User: What chemical problem does this site on the plasmid stabilization protein ParE, from Micrococcales, pose for an antibody?

Reply: It mixes exposed hydrophobic side chains on a strand and neighboring helices with charges of both signs, including an acidic loop. A binder has to cover the greasy surface without leaving nearby charges buried and unpaired.

User: Here is the target: MTLRVGFHPDAVRELDDAIQWYDQGGQLRGARFRTDVNRVIDRLLEWPESAETIPDAPAGRVFRHAKVPHSHYRLVYYLTDEAVKIVAIAHERRMPLYWSGRD

And the starting Fv: VH: QVQLQQPGAELVKPGASVKLSCKASGYPFREKNMNWVKQRPGQGLEWIGNILPVVEHIHYNEKFKNKATLTVDTSSSTAYMQLSSLTSDDSAVYYCANIEFEEAYWGQGTLVTVSA VL: DIVMTQAAPSVPVTPGESVSISCRSSKSLVSPKGKIFLYWFLQRPGQSPQLLIYRGSNRFSGVPDRFSGSGSGTAFTLRISRVEAEDVGVYYCLQDFEFPLTFGAGTKLELK

Predicted structure:
Amino acid sequence: MTLRVGFHPDAVRELDDAIQWYDQGGQLRGARFRTDVNRVIDRLLEWPESAETIPDAPAGRVFRHAKVPHSHYRLVYYLTDEAVKIVAIAHERRMPLYWSGRD
Amino acid sequence: QVQLQQPGAELVKPGASVKLSCKASGYPFREKNMNWVKQRPGQGLEWIGNILPVVEHIHYNEKFKNKATLTVDTSSSTAYMQLSSLTSDDSAVYYCANIEFEEAYWGQGTLVTVSA
Amino acid sequence: DIVMTQAAPSVPVTPGESVSISCRSSKSLVSPKGKIFLYWFLQRPGQSPQLLIYRGSNRFSGVPDRFSGSGSGTAFTLRISRVEAEDVGVYYCLQDFEFPLTFGAGTKLELK
């Protein structure tokens, strides 16, 4: 069975913001960030449980995070039986668990 | 309401390329996979591949990976499929479609005719 | 690749009859939590496909209740009770359990 990828609307917005921020240093930087995000997604689709779990996250779900290389961001996600659900593109300096209310 | 708008027809010469468009409205375009499907006249449906616009993540049917190139323009909510090195076997109706677990919506299809 | 087989290429019907259309998959389409990854589509003459049934048995919004889906594992059935003239067209099953997505070859419903 092949898992699908789903993005929370807030994660979409965070991805756009990150790409825009990197584009201010040159358009290739935002494109590189998107490429690195895709590489992380490919790894998660192959090895869905490979990323570290996030302690103290809301009960009833196991949230994990994976670092996006060459960046200050992590993908925050949980798994369903059909999808990798990305709830945040989280900057390392954001308040811990700020995304915890996202589905 | 979801709408996927496709041009009705494209007439192209053998050996050329064509870029088919699919303009989406009525849903969050960047969050949903866009699928492309081929249907030759009087024949069944073949899945070509899909793209998730937010990250431009693509899956191709192996049969089509050297024929089709999927792209998006998120600013115009438009998905594209380029077909290269066209032959008569590429003459077909090409649909774009959202196919997401509990719902599916289809464009009206673009008839591609490859003729000398 | 998962092979989707619709054994009957066509089924003639008289309006008012009930009919069943079969679809089999070469592999189970059921997730560990019991979700079924099978769709049924109708393509009326000259039109694009439209969704009838998702997850094996759920009617999509606006689909009449004379359409029903059943089955699990590798064997699936679309039932149409009291067929109407507007039901004429080609019925396709589709699996989205794994890539590539694959359709059955279609079953054409024709009026006698």
């Amino acid at each position: 069975m092949t898992l699908r990828v789903g993005f929370h609307p807030d994660a979409v917005r965070e991805l756009d913001d990150a790409i825009q921020w990197y584009d201010q240093g040159g358009q290739l930087r935002g494109a590189r960030f998107r490429t690195d995000v895709n590489r992380v997604i490919d790894r998660l689709l192959e090895w869905p449980e490979s990323a570290e779990t996030i302690p103290d996250a809301p009960a009833g779900r196991v949230f994990r995070h994976a670092k996006v290389p060459h960046s200050h961001y992590r993908l925050v996600y949980y798994l369903t039986d059909e999808a990798v659900k990305i709830v945040a593109i989280a900057h390392e300096r954001r308040m811990p668990l700020y995304w915890s209310g996202r589905d | 309401q979801v709408q996927l708008q496709q041009p009705g027809a494209e007439l192209v010469k053998p050996g050329a390329s064509v870029k088919l468009s699919c303009k989406a409205s009525g849903y969050p375009f960047r969050e949903k996979n866009m699928n492309w499907v081929k249907q030759r006249p009087g024949q069944g449906l073949e899945w070509i591949g899909n793209i998730l616009p937010v990250v431009e993540h693509i899956h191709y049917n192996e049969k089509f990976k050297n024929k089709a190139t999927l792209t998006v323009d998120t600013s115009s909510s438009t998905a594209y499929m380029q077909l290269s090195s066209l032959t008569s076997d590429d003459s077909a109706v090409y649909y774009c479609a959202n196919i997401e677990f509990e719902e599916a919506y289809w464009g009206q299809g673009t008839l591609v005719t490859v003729s000398a | 690749d998962i092979v989707m087989t619709q054994a009957a290429p066509s089924v003639p019907v008289t309006p008012g009859e009930s009919v069943s259309i079969s679809c089999r998959s070469s592999k189970s389409l059921v997730s560990p939590k019991g979700k079924i990854f099978l769709y049924w589509f109708l393509q009326r003459p000259g039109q694009s496909p439209q969704l009838l049934i998702y997850r094996g048995s759920n009617r999509f919004s606006g689909v009449p209740d004379r359409f029903s889906g059943s089955g699990s594992g590798t064997a699936f059935t679309l039932r149409i009770s009291r067929v109407e003239a507007e039901d004429v067209g080609v019925y396709y099953c589709l699996q989205d359990f794994e890539f590539p997505l694959t359709f059955g070859a279609g079953t054409k419903l024709e009026l006698k």

How should I read your answers?

Reply: All structures and binding changes are computed, and none is confirmed by measurement. HC and LC mark the antibody's heavy and light chains, each numbered sequentially; residues without a chain label are the target's. Each candidate is compared with the parent sequence, the best design so far.

User: What does HC L52R + LC K33P + LC F37Y + LC F99Q do?

Reply: In the parent sequence, HC Leu52 touches Val5 and Phe7, LC Lys33 touches Asp81, LC Phe37 meets Met1 and Glu82, and LC Phe99 meets Thr2 and Arg4. The set is predicted to be tolerated, without gain, and is not kept. The new arginine hydrogen-bonds to the Val5 backbone and the tyrosine to Glu82, perhaps offsetting lost contacts with Phe7 and Arg4.

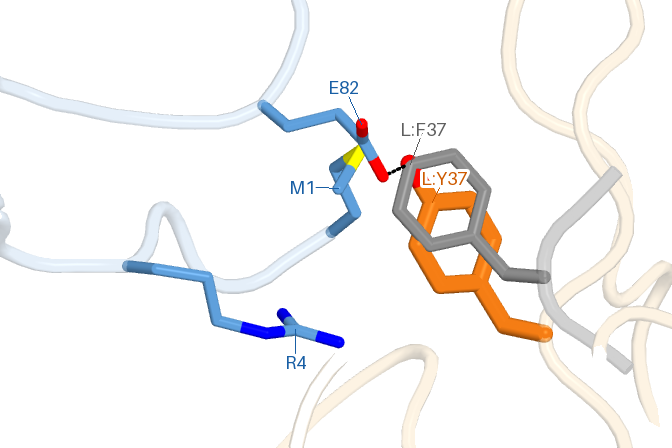
LC F37Y near Met1, Arg4 and Glu82, with the old side chain gray, the new one orange and target residues blue. Throughout, dashed lines are the polar contacts of just the one model drawn; some don't hold up in repeat predictions, and the text doesn't count them.

User: And HC V54D + LC F97H?

Reply: HC Val54, in CDR-H2, rests against Phe7 and Val12. LC Phe97, in CDR-L3, covers Met1 and pairs backbones with Thr2. Predicted binding is far weaker, and the complex cannot be modelled reliably. Both mutations put polar groups at hydrophobic contacts, a plausible cost, though their effects cannot be separated.

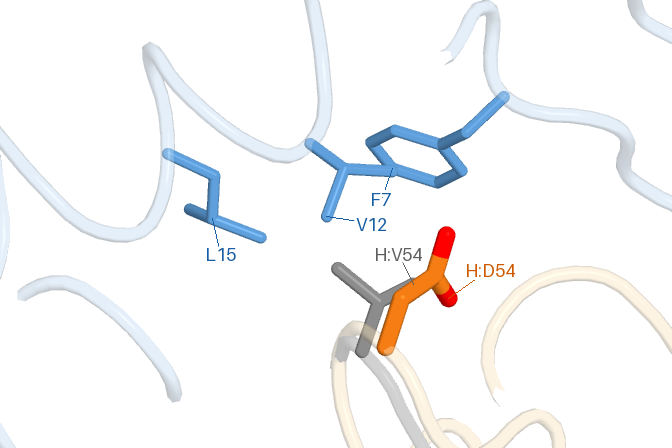
HC V54D beside Phe7, Val12 and Leu15.

User: What about LC F97E alone?

Reply: This replaces the same ring over Met1, and predicted affinity decreases sharply. Glutamate still reaches Met1 and keeps the backbone bond to Thr2, so the likely penalty is removing water from a charge to place it against methionine.

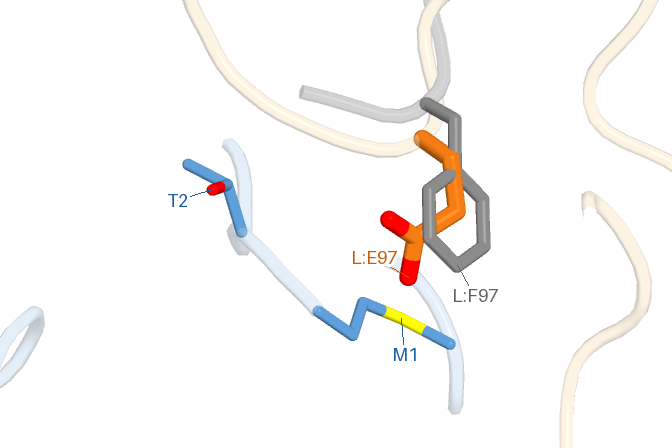
LC F97E with Met1 and Thr2.

User: How does HC F101Y fare?

Reply: HC Phe101, in CDR-H3, lies against Arg4 and Glu82. The candidate is inferior by the score. Tyrosine touches the same residues without adding a hydrogen bond, so its hydroxyl may lack a partner here.

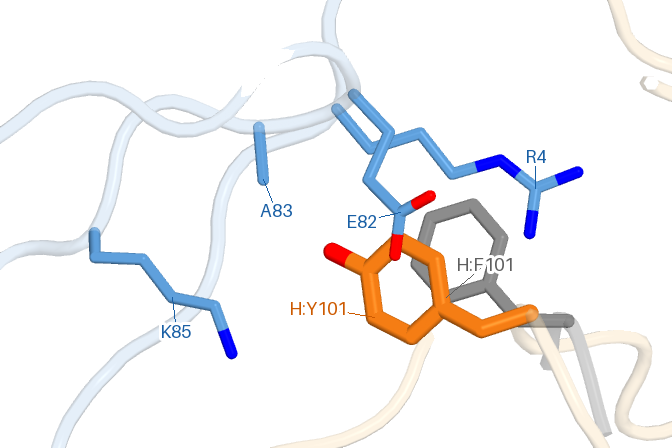
HC F101Y among Arg4, Glu82, Ala83 and Lys85.

User: Suppose the mutation is LC F97L.

Reply: Again the ring over Met1 is replaced. Predicted affinity is about unchanged, and the parent sequence stays. Leucine preserves the Met1 contact and Thr2 backbone bond. Taken with the glutamate result, this suggests the position needs hydrophobicity more than aromaticity.

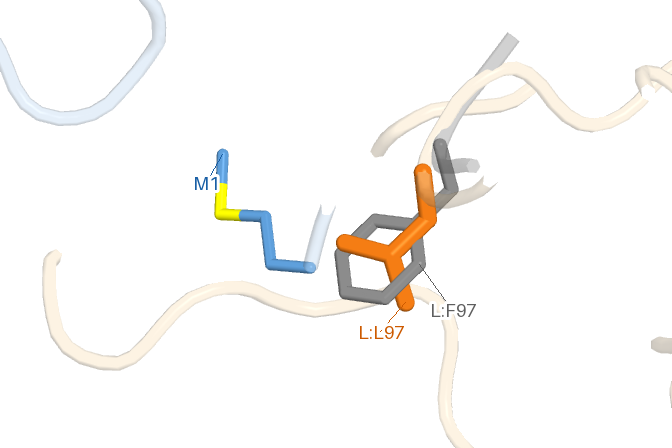
LC F97L next to Met1.

User: What happens with LC K33F?

Reply: LC Lys33, in CDR-L1, sits against Asp81 without a salt bridge. The mutation is predicted to destabilize the complex. Phenylalanine keeps the contact, but a bulky nonpolar ring is probably a poor neighbor for a carboxylate.

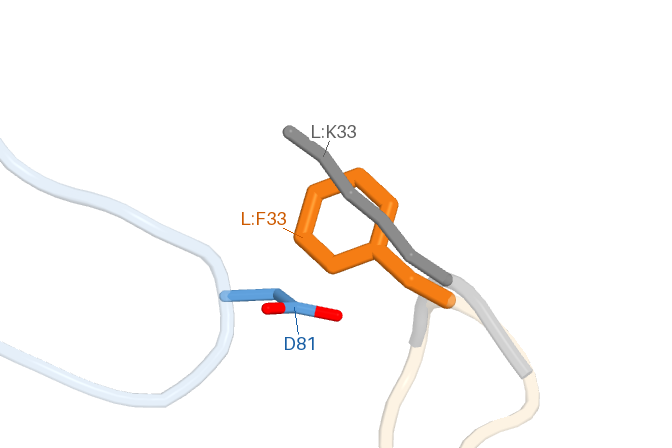
LC K33F next to Asp81.

User: And LC S31T, in the same loop?

Reply: LC Ser31 touches Met1 and hydrogen-bonds to Asp81. Predicted affinity increases, and this becomes the parent sequence. Threonine only grazes both residues and loses the hydrogen bond, so the contacts do not explain the gain.

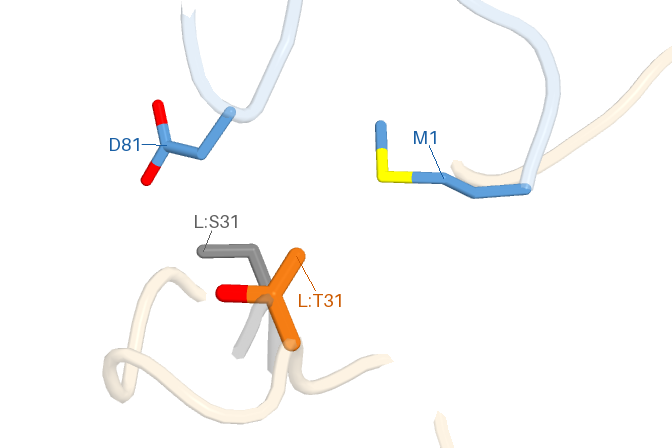
LC S31T with Met1 and Asp81.

User: What of HC V55S + LC F99E?

Reply: HC Val55 touches Phe7 and Ile41, with a backbone bond to Asn38; LC Phe99 contacts Thr2 and Arg4. The pair is predicted to be neutral and is not kept. Serine loses Ile41 but adds a bond to Asn38. Glutamate loses Arg4, which gains a salt bridge with HC Glu100. These trades may cancel.

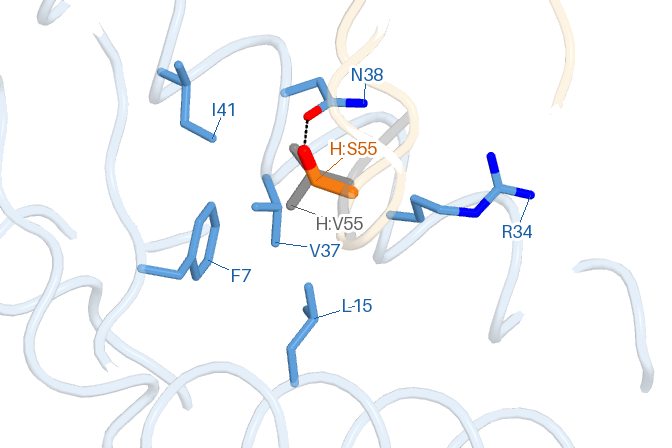
HC V55S among Phe7, Leu15, Arg34, Val37, Asn38 and Ile41.

User: How about HC R30P + HC F101Y + LC K33R + LC R55W?

Reply: HC Arg30 forms a salt bridge with Asp16, and LC Arg55 with Glu82; HC Phe101 meets Arg4 and Glu82, and LC Lys33 meets Asp81. The combination is predicted to be highly damaging. Both bridges vanish, as does one from LC Lys35 to Asp81. That probably outweighs the new LC Arg33 bridge to Asp81 and the tyrosine's bond to the Glu82 backbone.

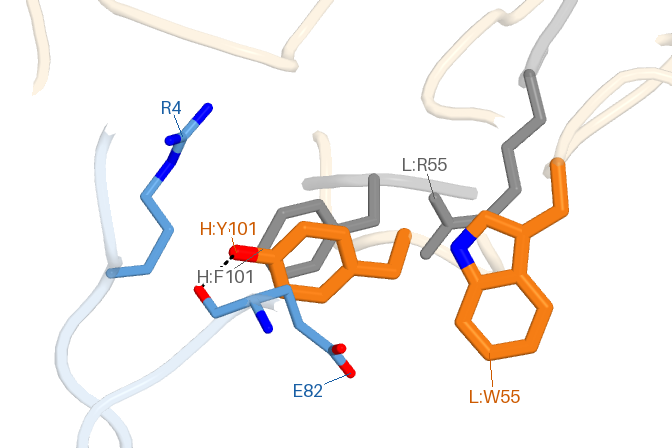
HC F101Y and LC R55W with Arg4 and Glu82.

User: And HC V55W + HC F101Y + LC K33H + LC F99N?

Reply: The old residues touch, in order, Phe7, Asn38 and Ile41; Arg4 and Glu82; Asp81; and Thr2 and Arg4. The candidate is far inferior by the score. Tryptophan reaches further, to Leu15, Val37, Ile86 and Ile89, and histidine bonds to Asp81. The large ring may crowd the hydrophobic patch, but four mutations share the result.

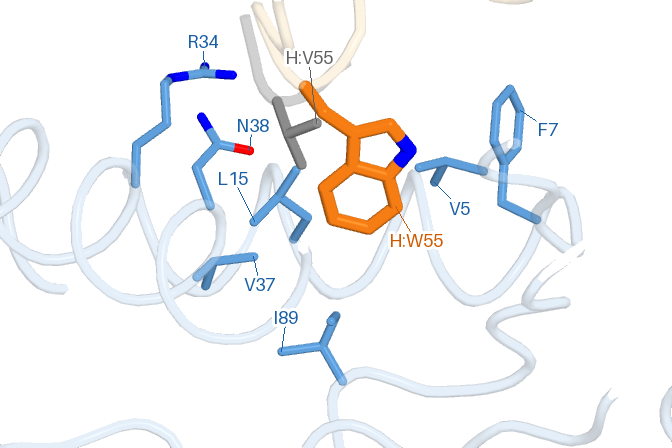
HC V55W among Val5, Phe7, Leu15, Arg34, Val37, Asn38 and Ile89.

User: What does HC E31L + LC T31N do?

Reply: HC Glu31, in CDR-H1, touches Val12, while LC Thr31 only brushes Met1 and Asp81. The pair is predicted to be advantageous and joins the parent sequence. Leucine contacts Phe7, and asparagine touches Met1 and hydrogen-bonds to both the side chain and backbone of Asp81. Removing a charge from a hydrophobic surface could help, as could the new bonds.

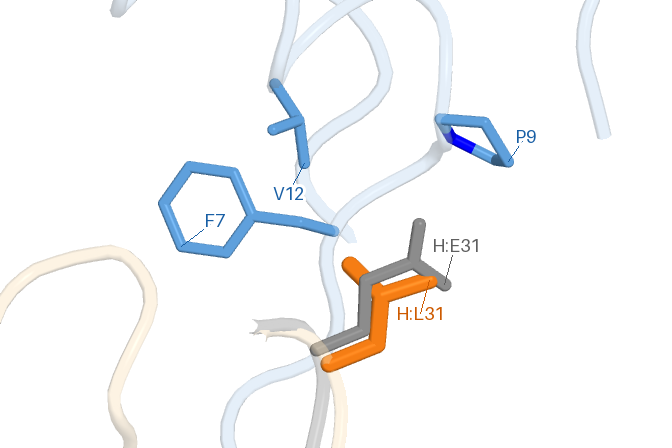
HC E31L near Phe7, Pro9 and Val12.

User: What about HC V55A + HC F101Y + LC F99L + LC L101Y?

Reply: HC Val55 meets Phe7, Asn38 and Ile41, HC Phe101 meets Arg4 and Glu82, and LC Phe99 meets Thr2 and Arg4. LC Leu101 has no lasting target contact. The set is predicted to stabilize the complex, and all four carry forward.

Alanine gives up Ile41, leucine keeps Thr2, and LC Tyr101 grazes Arg4. HC Tyr101 bonds to the Glu82 backbone, and HC Glu100 bridges to Arg4. Both bonds may contribute, but each also appears in rejected candidates, so neither explains the gain alone.

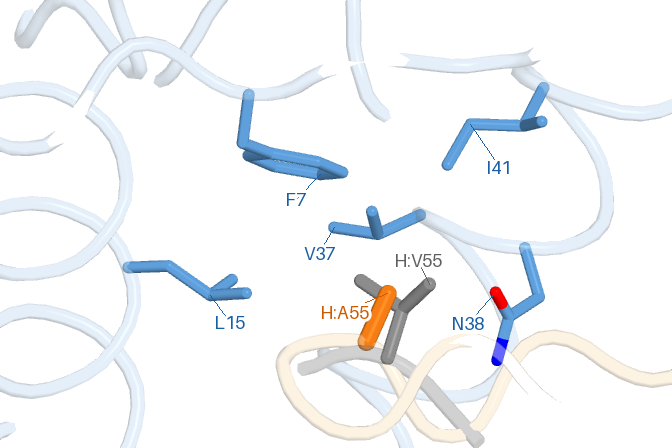
HC V55A among Phe7, Leu15, Val37, Asn38 and Ile41.

User: How does LC R55E fare?

Reply: LC Arg55, in CDR-L2, forms the salt bridge with Glu82. Predicted binding is weaker. Glutamate makes no stable target contact, and the links from HC Tyr101 to the Glu82 backbone and LC Lys35 to Asp81 also disappear. Repulsion from the acidic loop is a likely cause.

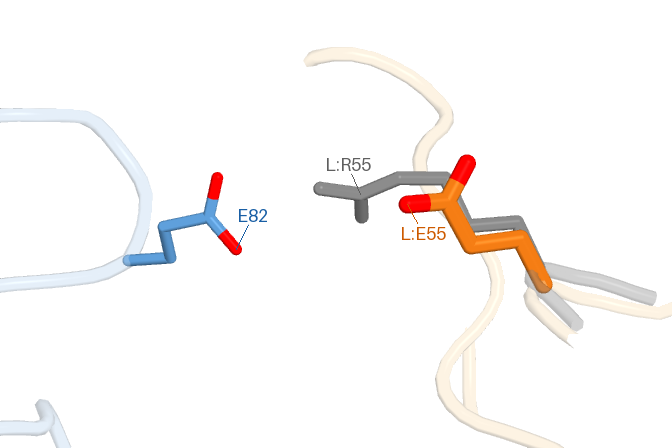
LC R55E with Glu82.

User: And HC V54Y + LC F37N?

Reply: HC Val54 lies against Phe7 and Val12, and LC Phe37 against Met1 and Glu82. Predicted affinity decreases steeply. Tyrosine leaves Phe7 for Leu15 and Asp16, making hydrogen bonds to Asp16 and the Val12 backbone, while asparagine scarcely reaches Met1 or Glu82. The new bonds apparently cannot replace the lost packing.

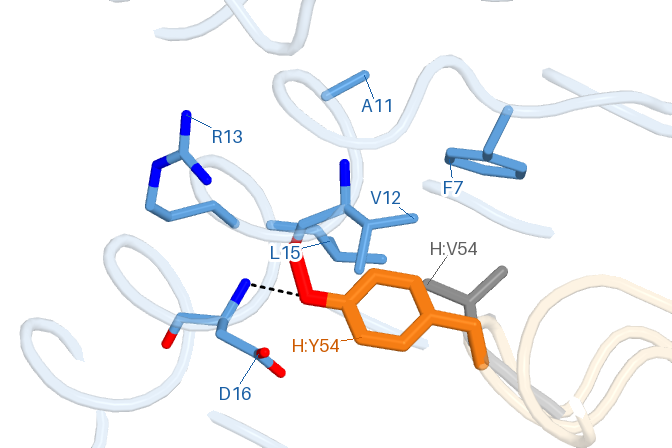
HC V54Y among Phe7, Ala11, Val12, Arg13, Leu15 and Asp16.

User: What happens with HC V54W + HC Y101F + LC E98M + LC L99K?

Reply: HC Val54 covers Phe7 and Val12, HC Tyr101 meets Arg4 and bonds to the Glu82 backbone, LC Glu98 touches Met1, and LC Leu99 holds Thr2. The set is predicted to destabilize the complex greatly. Tryptophan extends to Leu15, Ile86 and Ile89, but HC Ala55 loses Phe7. The tyrosine's bond is gone, and methionine only skims Met1 and Thr2. Crowding may contribute, as may placing lysine near Arg4.

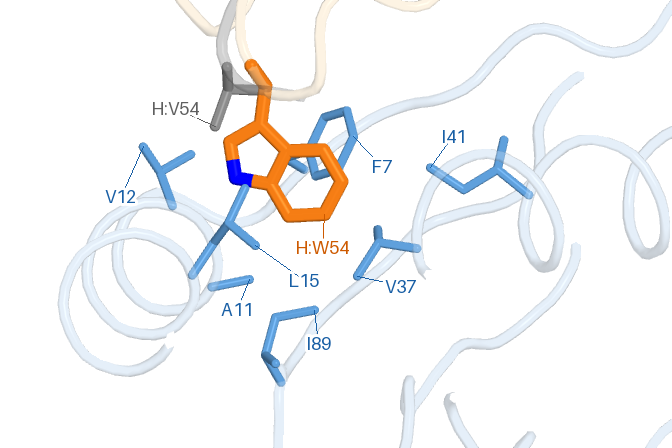
HC V54W among Phe7, Ala11, Val12, Leu15, Val37, Ile41 and Ile89.

User: What of HC R30L + HC A55V?

Reply: HC Arg30 bridges to Asp16, while HC Ala55 touches Phe7 and bonds through its backbone to Asn38. The candidate is about level by the score, so the parent sequence stays. Leucine loses the bridge and only brushes Val12; valine regains Ile41. Either the effects cancel or both are small.

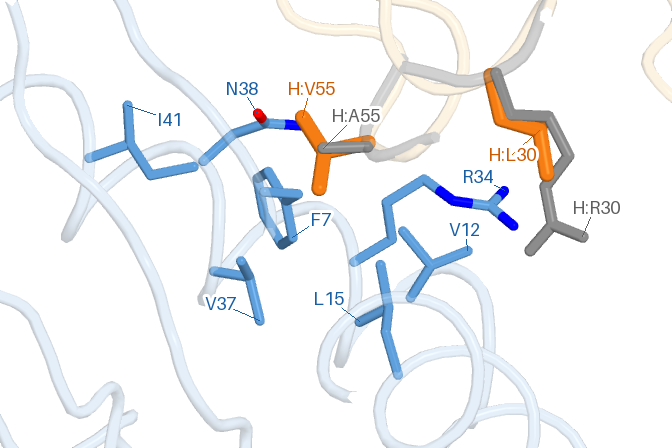
HC A55V and HC R30L with Phe7, Val12, Leu15, Arg34, Val37, Asn38 and Ile41.

User: And HC R30L + HC A55T + HC E56Q + LC E98D?

Reply: HC Arg30 and HC Glu56 bridge to Asp16 and Arg34 respectively, HC Ala55 meets Phe7 and Asn38, and LC Glu98 touches Met1. The combination is predicted to be damaging. Threonine adds a bond to Asn38 and aspartate bonds to Thr2, but both bridges and the LC Leu99 backbone bond to Thr2 are lost, which may cost more.

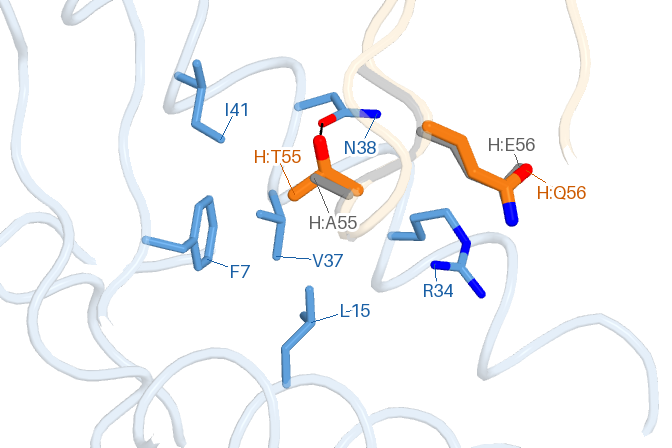
HC A55T and HC E56Q with Phe7, Leu15, Arg34, Val37, Asn38 and Ile41.

User: Which design is best overall?

Reply: The one carrying HC E31L + HC V55A + HC F101Y + LC S31N + LC F99L + LC L101Y. Its predicted binding is far stronger than the starting Fv's, with a confidently modelled interface.

Its sequence is: VH: QVQLQQPGAELVKPGASVKLSCKASGYPFRLKNMNWVKQRPGQGLEWIGNILPVAEHIHYNEKFKNKATLTVDTSSSTAYMQLSSLTSDDSAVYYCANIEYEEAYWGQGTLVTVSA VL: DIVMTQAAPSVPVTPGESVSISCRSSKSLVNPKGKIFLYWFLQRPGQSPQLLIYRGSNRFSGVPDRFSGSGSGTAFTLRISRVEAEDVGVYYCLQDFELPYTFGAGTKLELK

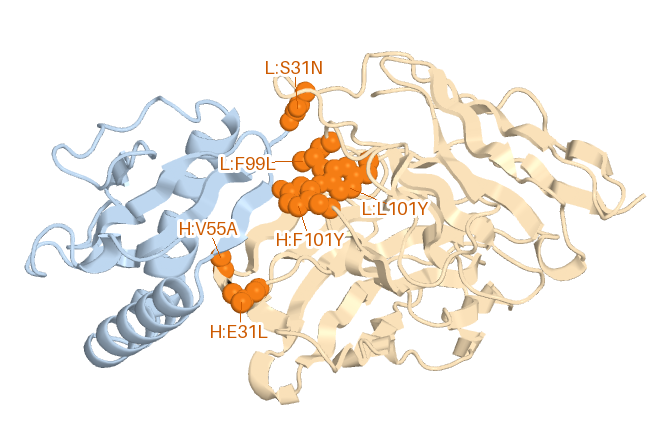
The final complex, with the target pale blue, the binder pale orange and side chains that differ from the start as orange spheres.

User: So what does this target want from a binder?

Reply: The predictions favor compact nonpolar residues over Phe7 and Val12: valine at HC 54, alanine or valine at HC 55, and leucine at HC 52. Met1 suits phenylalanine or leucine at LC 97, whose backbone pairs with Thr2, and an aromatic ring at LC 37.

They also favor complementary polar partners. LC Lys35, LC Arg55 and LC Asn31 face Asp81 and Glu82, HC Glu100 and LC Asp96 pair with Arg4, and HC Glu56 pairs with Arg34. The HC Arg30 bridge to Asp16 seems more dispensable, and tyrosine at HC 101 depends on its neighbors.

The predictions argue against acid at LC 97 or LC 55, phenylalanine at LC 33 and, less certainly because other mutations accompany them, aspartate at HC 54 or large rings at HC 54 and HC 55. Extra contacts alone do not ensure stronger predicted binding.